# Fitting a helical minibinder to a DUF4232 protein

A methionine sits on a strand of the target, a DUF4232 domain-containing protein from Streptomyces, offering a flexible, oily side chain among threonines, histidines and charged residues. An 83-residue minibinder lays its first two helices across this site. All structures and binding effects described here are computed, and none is measured.

Target sequence: MQITAERQDGPPYTHLTLSAKNTSGAGCEMKEYPHIHFLDNARGIVPPVAKSKPQAPVILEPGQSAYVAVRMSEGGRKESTETVKEFTVTLKANGGGMAVVKSPAPEGLSVNPQKWATGYWTTELRNGADDF

Starting binder: SRRRRFRALLIREFGEGIEQMARLLESLSPEERQRKGRNFQNIMLQELEGELSPEDLAALREIFEEIASEPDFNFDKAMKYLQ

Each variant is made from the parent, meaning the best design so far, and compared with it. Residues belong to the binder unless marked as the target's.

## The two helices across the strands

Problem: On helix 2, Asn39 touches target Asp40 and hydrogen-bonds to the backbone of target Asn41, while Ile43 rests on target His37 and Asn41. What does p.Asn39Ser + p.Ile43Phe do?

Solution: The variant is predicted to bind more weakly. Ser39 bonds to target His37 and Leu39, Phe43 meets target His37, Ile45 and Thr90, and the binder shifts. Either edit could be unseating it.

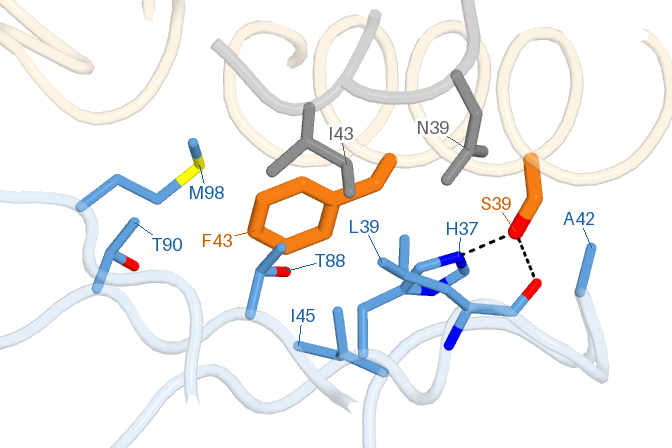
Close-up of p.Asn39Ser + p.Ile43Phe near target His37, Leu39, Ile45 and Thr90, with old side chains gray, new ones orange and target residues blue. The close-ups each come from a single predicted structure, whose polar contacts are dashed; some don't hold up in repeat predictions, and the text doesn't count them.

Problem: Glu13, on helix 1, shares a backbone hydrogen bond with target Gly97. How does p.Glu13Ile fare?

Solution: Predicted binding is about the same. Ile13 only grazes the target and helix 1 loses hydrogen bonds, but new packing by Phe14 and Met21 may compensate.

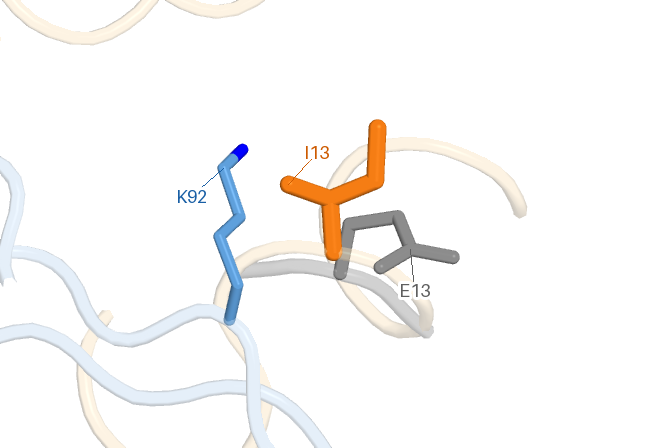
The p.Glu13Ile edit near target Lys92, with the old binder overlaid on the new pose.

Problem: Gln20, on helix 1, bonds to the backbone of target Val100, and Lys36, on helix 2, forms a salt bridge with target Glu86. What follows from p.Gln20Trp + p.Lys36Asn?

Solution: This pair is predicted to bind far more weakly. Trp20 reaches target Leu39, Glu86 and Val100, but both original polar links disappear and the pose moves. Added bulk and lost charge may both contribute.

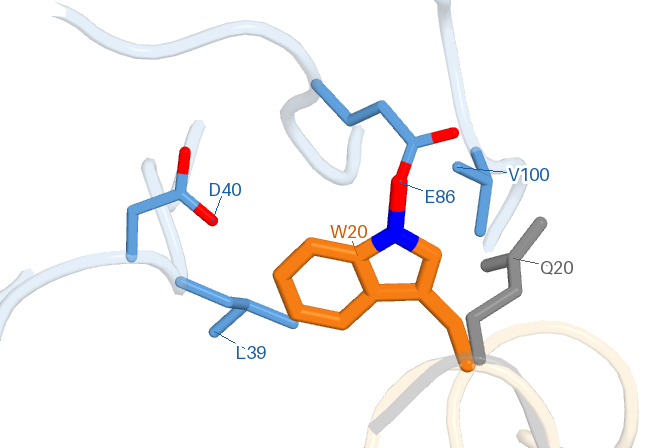
The p.Gln20Trp edit near target Leu39, Glu86 and Val100, with the old binder overlaid on the new pose.

Problem: What if Lys36, the partner of target Glu86, changes alone, through p.Lys36His?

Solution: The binder is predicted to hold on more weakly. Histidine hardly reaches the glutamate. It is shorter and mostly neutral, so the missing salt bridge is the likely cost.

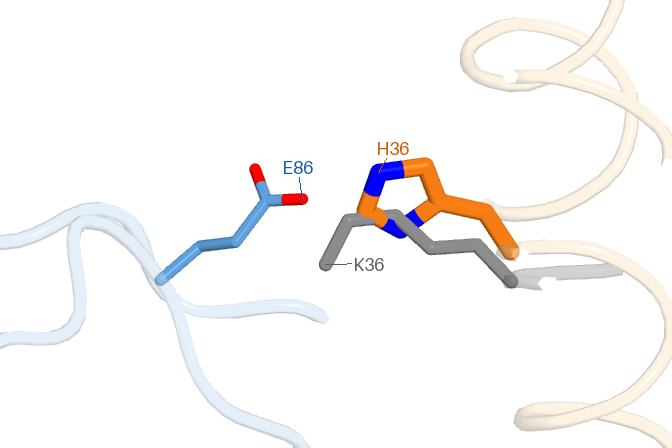
The p.Lys36His edit beside target Glu86.

Problem: Leu24, on helix 1, also leans against target Glu86. What comes of p.Leu24Tyr?

Solution: Predicted binding is essentially unchanged. Tyr24 bonds to target Glu86 and touches target Val100, gains perhaps offset by hydrogen bonds lost along helix 1.

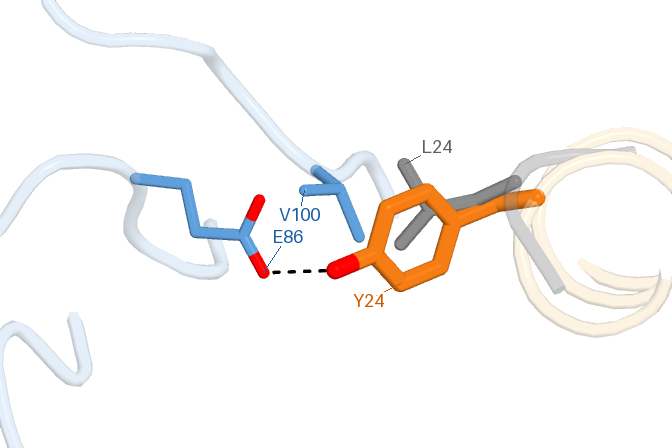
The p.Leu24Tyr edit near target Glu86 and Val100, with the old binder overlaid on the new pose.

Problem: Ile43 lies against target His37 and Asn41. How does p.Ile43Arg compare?

Solution: It is predicted to bind more weakly, despite new hydrogen bonds to target Leu39, Asn41 and Thr88. These may not repay the cost of stripping water from a charged group, and Asn39's contacts are also rearranged.

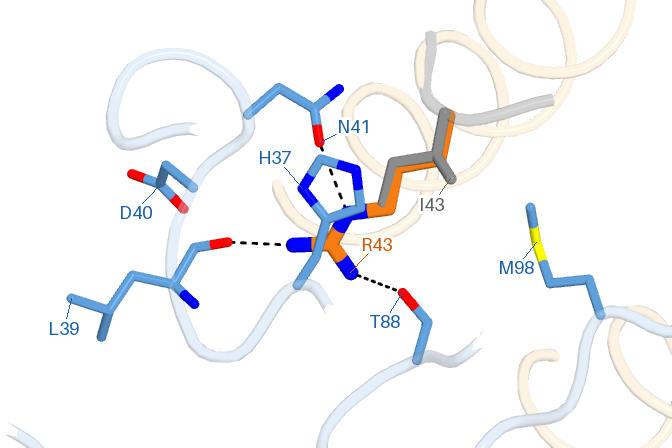
The p.Ile43Arg edit among target His37, Leu39, Asn41, Thr88 and Met98.

## The methionine patch and its surroundings

Problem: Glu31 and Gln41, on helix 2, make no lasting contact with the target. What does p.Glu31Ala + p.Gln41Leu do?

Solution: The variant is predicted to bind more tightly and becomes the parent. Neither new residue engages the target, though Phe14 now touches target Gly95. Alanine and leucine both favor helices, but the contacts do not settle the cause.

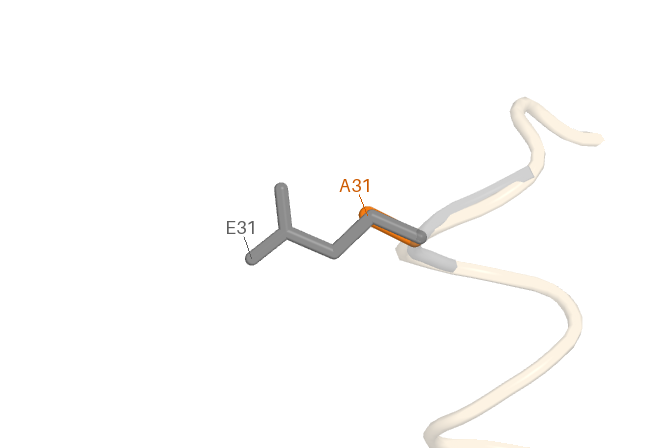
The p.Glu31Ala edit, with no target residue close enough to draw.

Problem: Phe40, on helix 2, covers target Thr88 and Met98, while Glu51, in a loop, touches target Asn94. What happens with p.Phe40Val + p.Glu51Phe?

Solution: Weaker binding is predicted. Of those contacts, only the one with target Met98 survives, and the binder shifts. Valine may underfill the patch, though the loop edit could share responsibility.

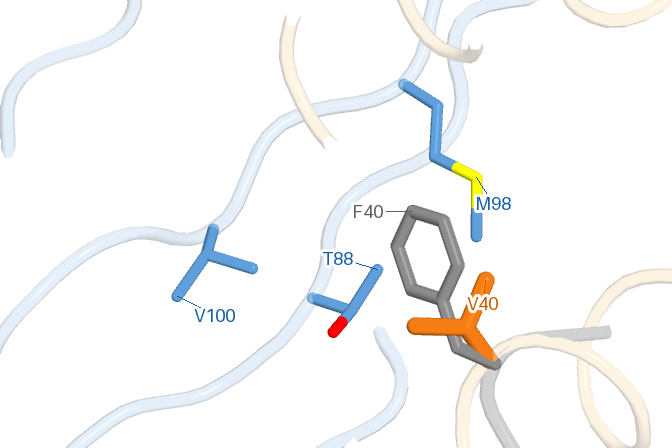
The p.Phe40Val edit near target Thr88, Met98 and Val100.

Problem: In this parent, Glu13 forms a salt bridge with target Lys92 and contacts target Asn94, Gly96 and Gly97. How does p.Glu13Gln fare?

Solution: It is predicted to bind more tightly, and the edit is carried forward. Gln13 keeps only the backbone bond to target Gly97, while Glu47 switches its salt bridge from target Lys31 to target Lys92. Removing a competing negative charge may free that lysine.

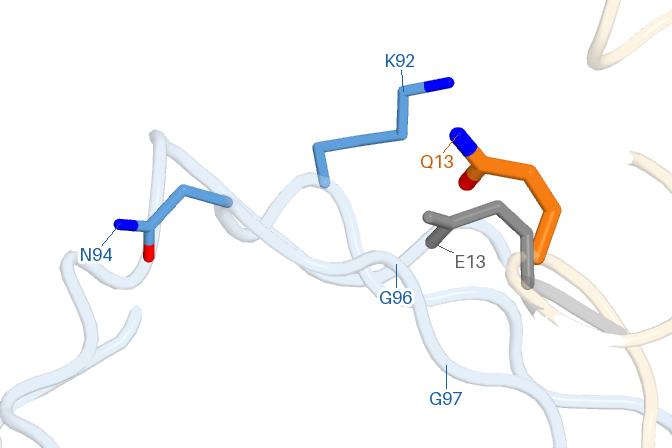
The p.Glu13Gln edit near target Lys92, Asn94, Gly96 and Gly97.

## The flanks and the tail

Problem: Leu24 rests on target Glu86, and Gln46, on helix 2, brushes target His37 and Asn41. What about p.Leu24Met + p.Gln46Ser?

Solution: The pair is predicted to bind more weakly. Ser46 gains a hydrogen bond to target Asn41, but Met24 only skims the glutamate. Looser packing or serine's poorer fit in a helix could explain it.

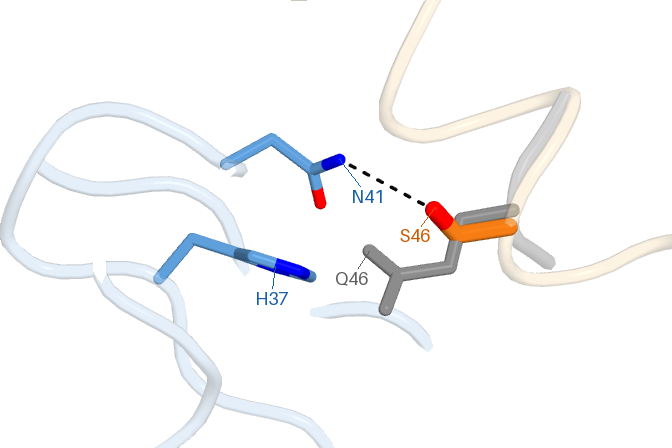
The p.Gln46Ser edit beside target His37 and Asn41.

Problem: Asn39 bonds to the backbone of target Asn41, a residue that Asn42 also touches from the next helical turn. What does p.Asn39Leu + p.Asn42Leu bring?

Solution: Predicted binding is far weaker. The leucines settle against target Asp40 and Ala42, the pose moves, and helix 1 loses its original backbone bonds. This polar patch probably needs a hydrogen-bonding side chain, which leucine lacks.

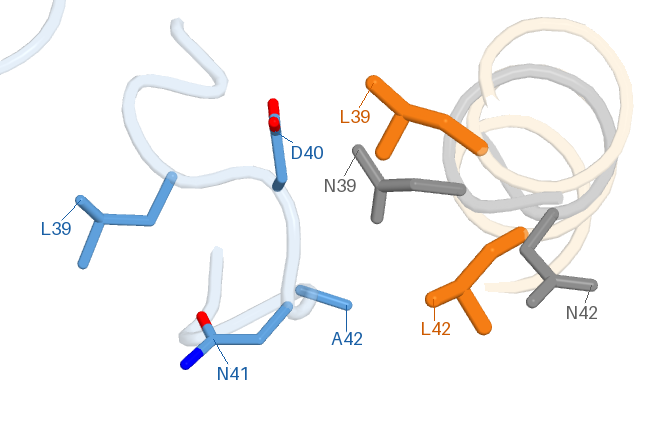
The p.Asn39Leu + p.Asn42Leu edits near target Asp40, Asn41 and Ala42.

Problem: Gln83, at the binder's C terminus, has no regular target partner. What is the effect of p.Gln83Asn?

Solution: Predicted binding stays about level. Asn83 is equally unengaged, as might be expected of a conservative edit outside the interface.

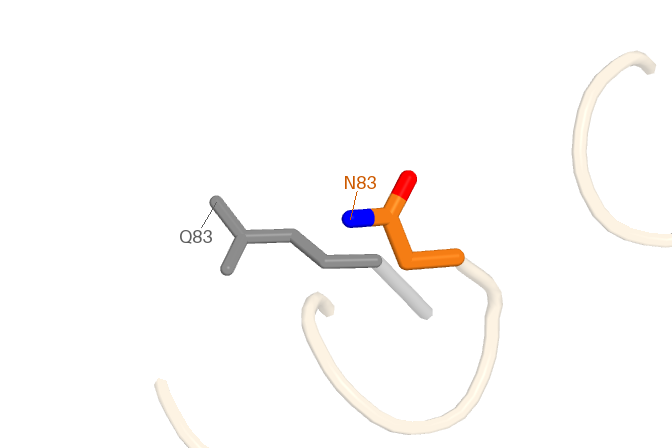
The p.Gln83Asn edit, with no target residue close enough to draw.

Problem: Leu24 touches target Glu86, and Asn42 touches target Asn41. How does p.Leu24Gln + p.Asn42Lys compare?

Solution: This variant is predicted to bind more weakly. Lys42 bonds to target Asn41, but Ile43 loses contact with that residue and Gln24 merely brushes target Val100. Lost packing on either helix may be responsible.

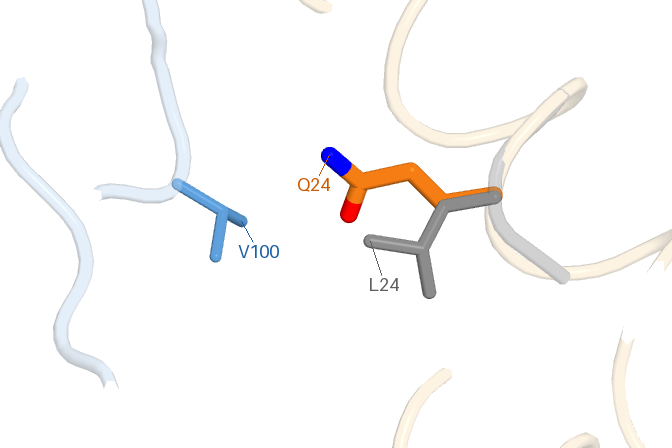
The p.Leu24Gln edit near target Val100, with the old binder overlaid on the new pose.

## The charged edges

Problem: Glu47, on helix 2, bonds to target His35, lies against target Thr90 and pairs with target Lys92. Leu24 still touches target Glu86. What follows from p.Leu24Phe + p.Glu47Asp?

Solution: The binder is predicted to hold far more weakly. Phe24 covers target Glu86 and Val100, while Asp47 trades its partners for target Lys31. Since tyrosine is tolerated at position 24, the shorter acid is the likelier cause.

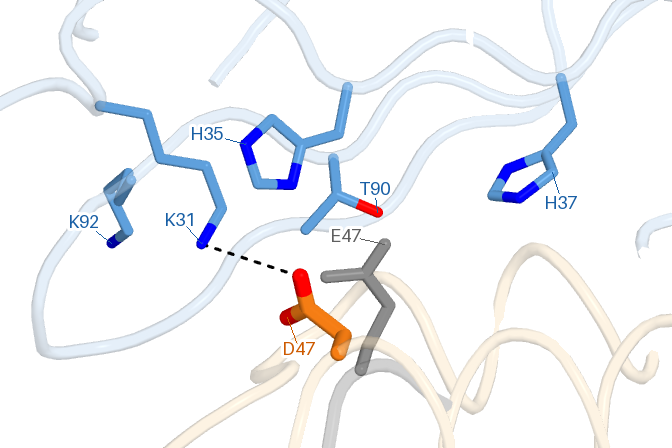
The p.Glu47Asp edit among target Lys31, His35, Thr90 and Lys92.

Problem: Lys36 and Glu47 form salt bridges with target Glu86 and Lys92, respectively. What does p.Lys36Val + p.Glu47Gln do?

Solution: It is predicted to bind more weakly. Val36 meets target Leu39 and Gln47 bonds to target Thr90, apparently too little to replace the charge pairs.

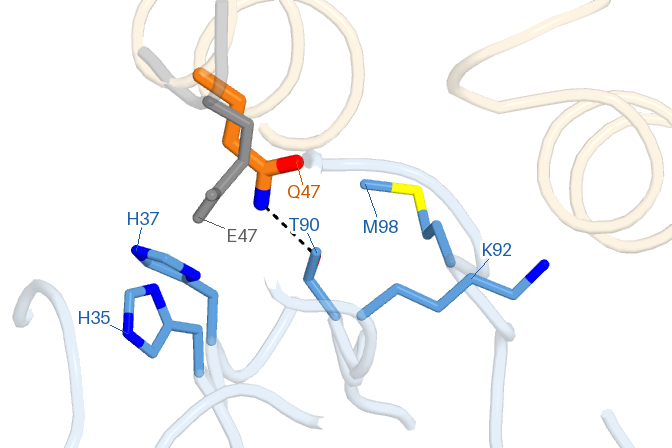
The p.Glu47Gln edit near target His35, Thr90 and Lys92.

Problem: What if Glu47, contacting target His35, Thr90 and Lys92, changes alone through p.Glu47Gly?

Solution: Weaker binding is predicted. Glycine retains only a faint contact with target Lys92. The glutamate's interactions probably matter, and glycine may also loosen the helix.

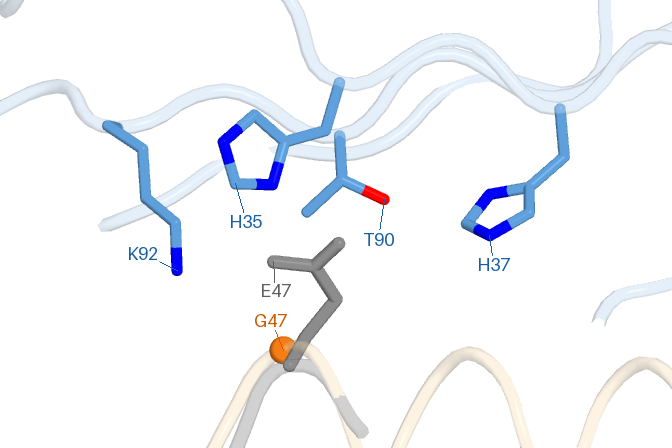
The p.Glu47Gly edit near target His35, Thr90 and Lys92.

Problem: Leu28, in the loop after helix 1, and Phe75, on helix 4, have no persistent target contacts. What comes of p.Leu28Tyr + p.Phe75Met?

Solution: The variant is predicted to bind more tightly and becomes the parent. Tyr28 hydrogen-bonds to target Glu86, while Met75 stays out of the interface. Tyrosine's reach and hydroxyl offer a plausible reason, although neither edit is tested alone.

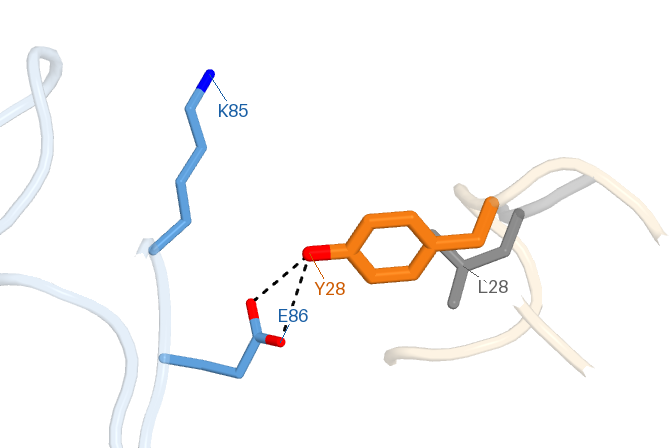
The p.Leu28Tyr edit beside target Lys85 and Glu86.

Problem: Gln46 only skims target His37 and Asn41. How does p.Gln46Arg fare?

Solution: Predicted binding is about the same. Arg46 bonds to the backbone of target Asn41, but restraining a long, flexible side chain may cancel the gain.

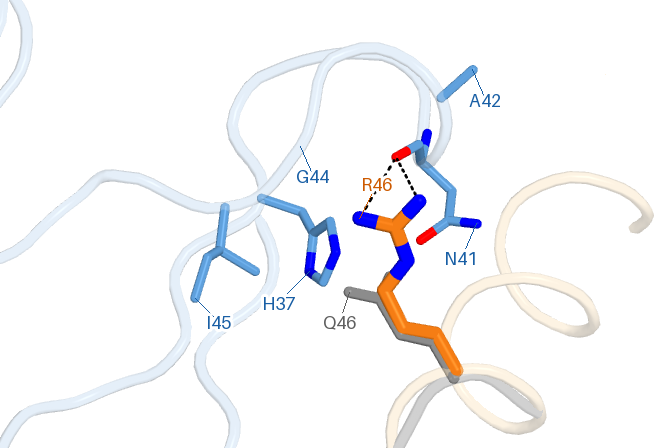
The p.Gln46Arg edit near target His37, Asn41 and Ala42.

Problem: Gln20 bonds to the backbone of target Val100, and Glu47 engages target His35, Thr90 and Lys92. What happens with p.Gln20Leu + p.Glu47Asp?

Solution: This pair is predicted to bind far more weakly. Leu20 scarcely meets the valine, and Asp47 bonds to target His35 and Thr90 but has no salt bridge. Losses on both helices may add up.

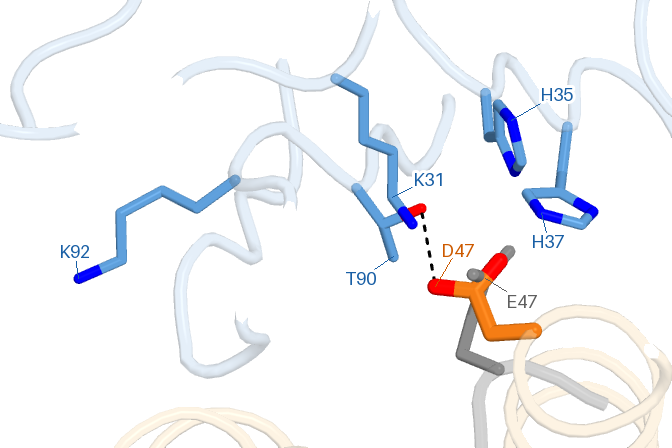
The p.Glu47Asp edit near target Lys31, His35, Thr90 and Lys92.

## The whole interface

The best design carries p.Glu13Gln + p.Leu28Tyr + p.Glu31Ala + p.Gln41Leu + p.Phe75Met. It is predicted to bind far more tightly than the starting binder, and its interface is modelled with confidence.

Final binder: SRRRRFRALLIRQFGEGIEQMARLLESYSPAERQRKGRNFLNIMLQELEGELSPEDLAALREIFEEIASEPDFNMDKAMKYLQ

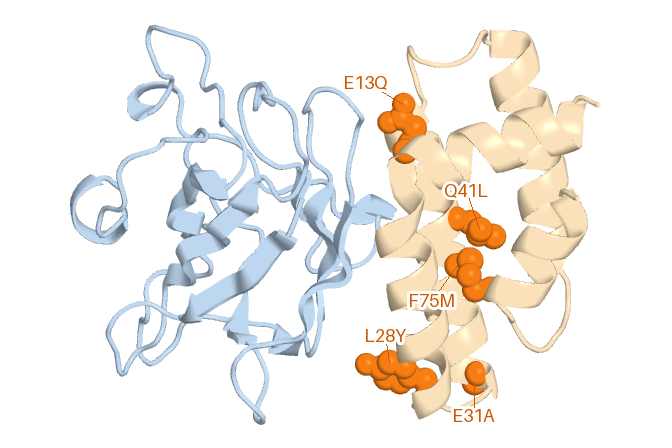
The final complex, with the target pale blue, the binder pale orange and side chains that differ from the start as orange spheres.

The predictions favor a nonpolar center: Phe14 and Phe40 on target Met98, Met21 on target Val100, and Ile43 on target His37. Around it, Gln13, Gly17, Gln20 and Asn39 hydrogen-bond to the target's backbone, with neutral glutamine preferred over glutamate at position 13.

At the edges they favor long, charged side chains: Lys36 for target Glu86, and Glu47 for target His35 and Lys92. A hydrogen-bond donor such as Tyr28 may add support.

They disfavor arginine at 43, histidine at 36 and glycine at 47. Paired edits also caution against aspartate at 47, a small residue at 40, nonpolar replacements at 20 and leucines at 39 and 42. Against this target, an extra hydrogen bond often brings no predicted gain, so weigh each new contact against those it displaces.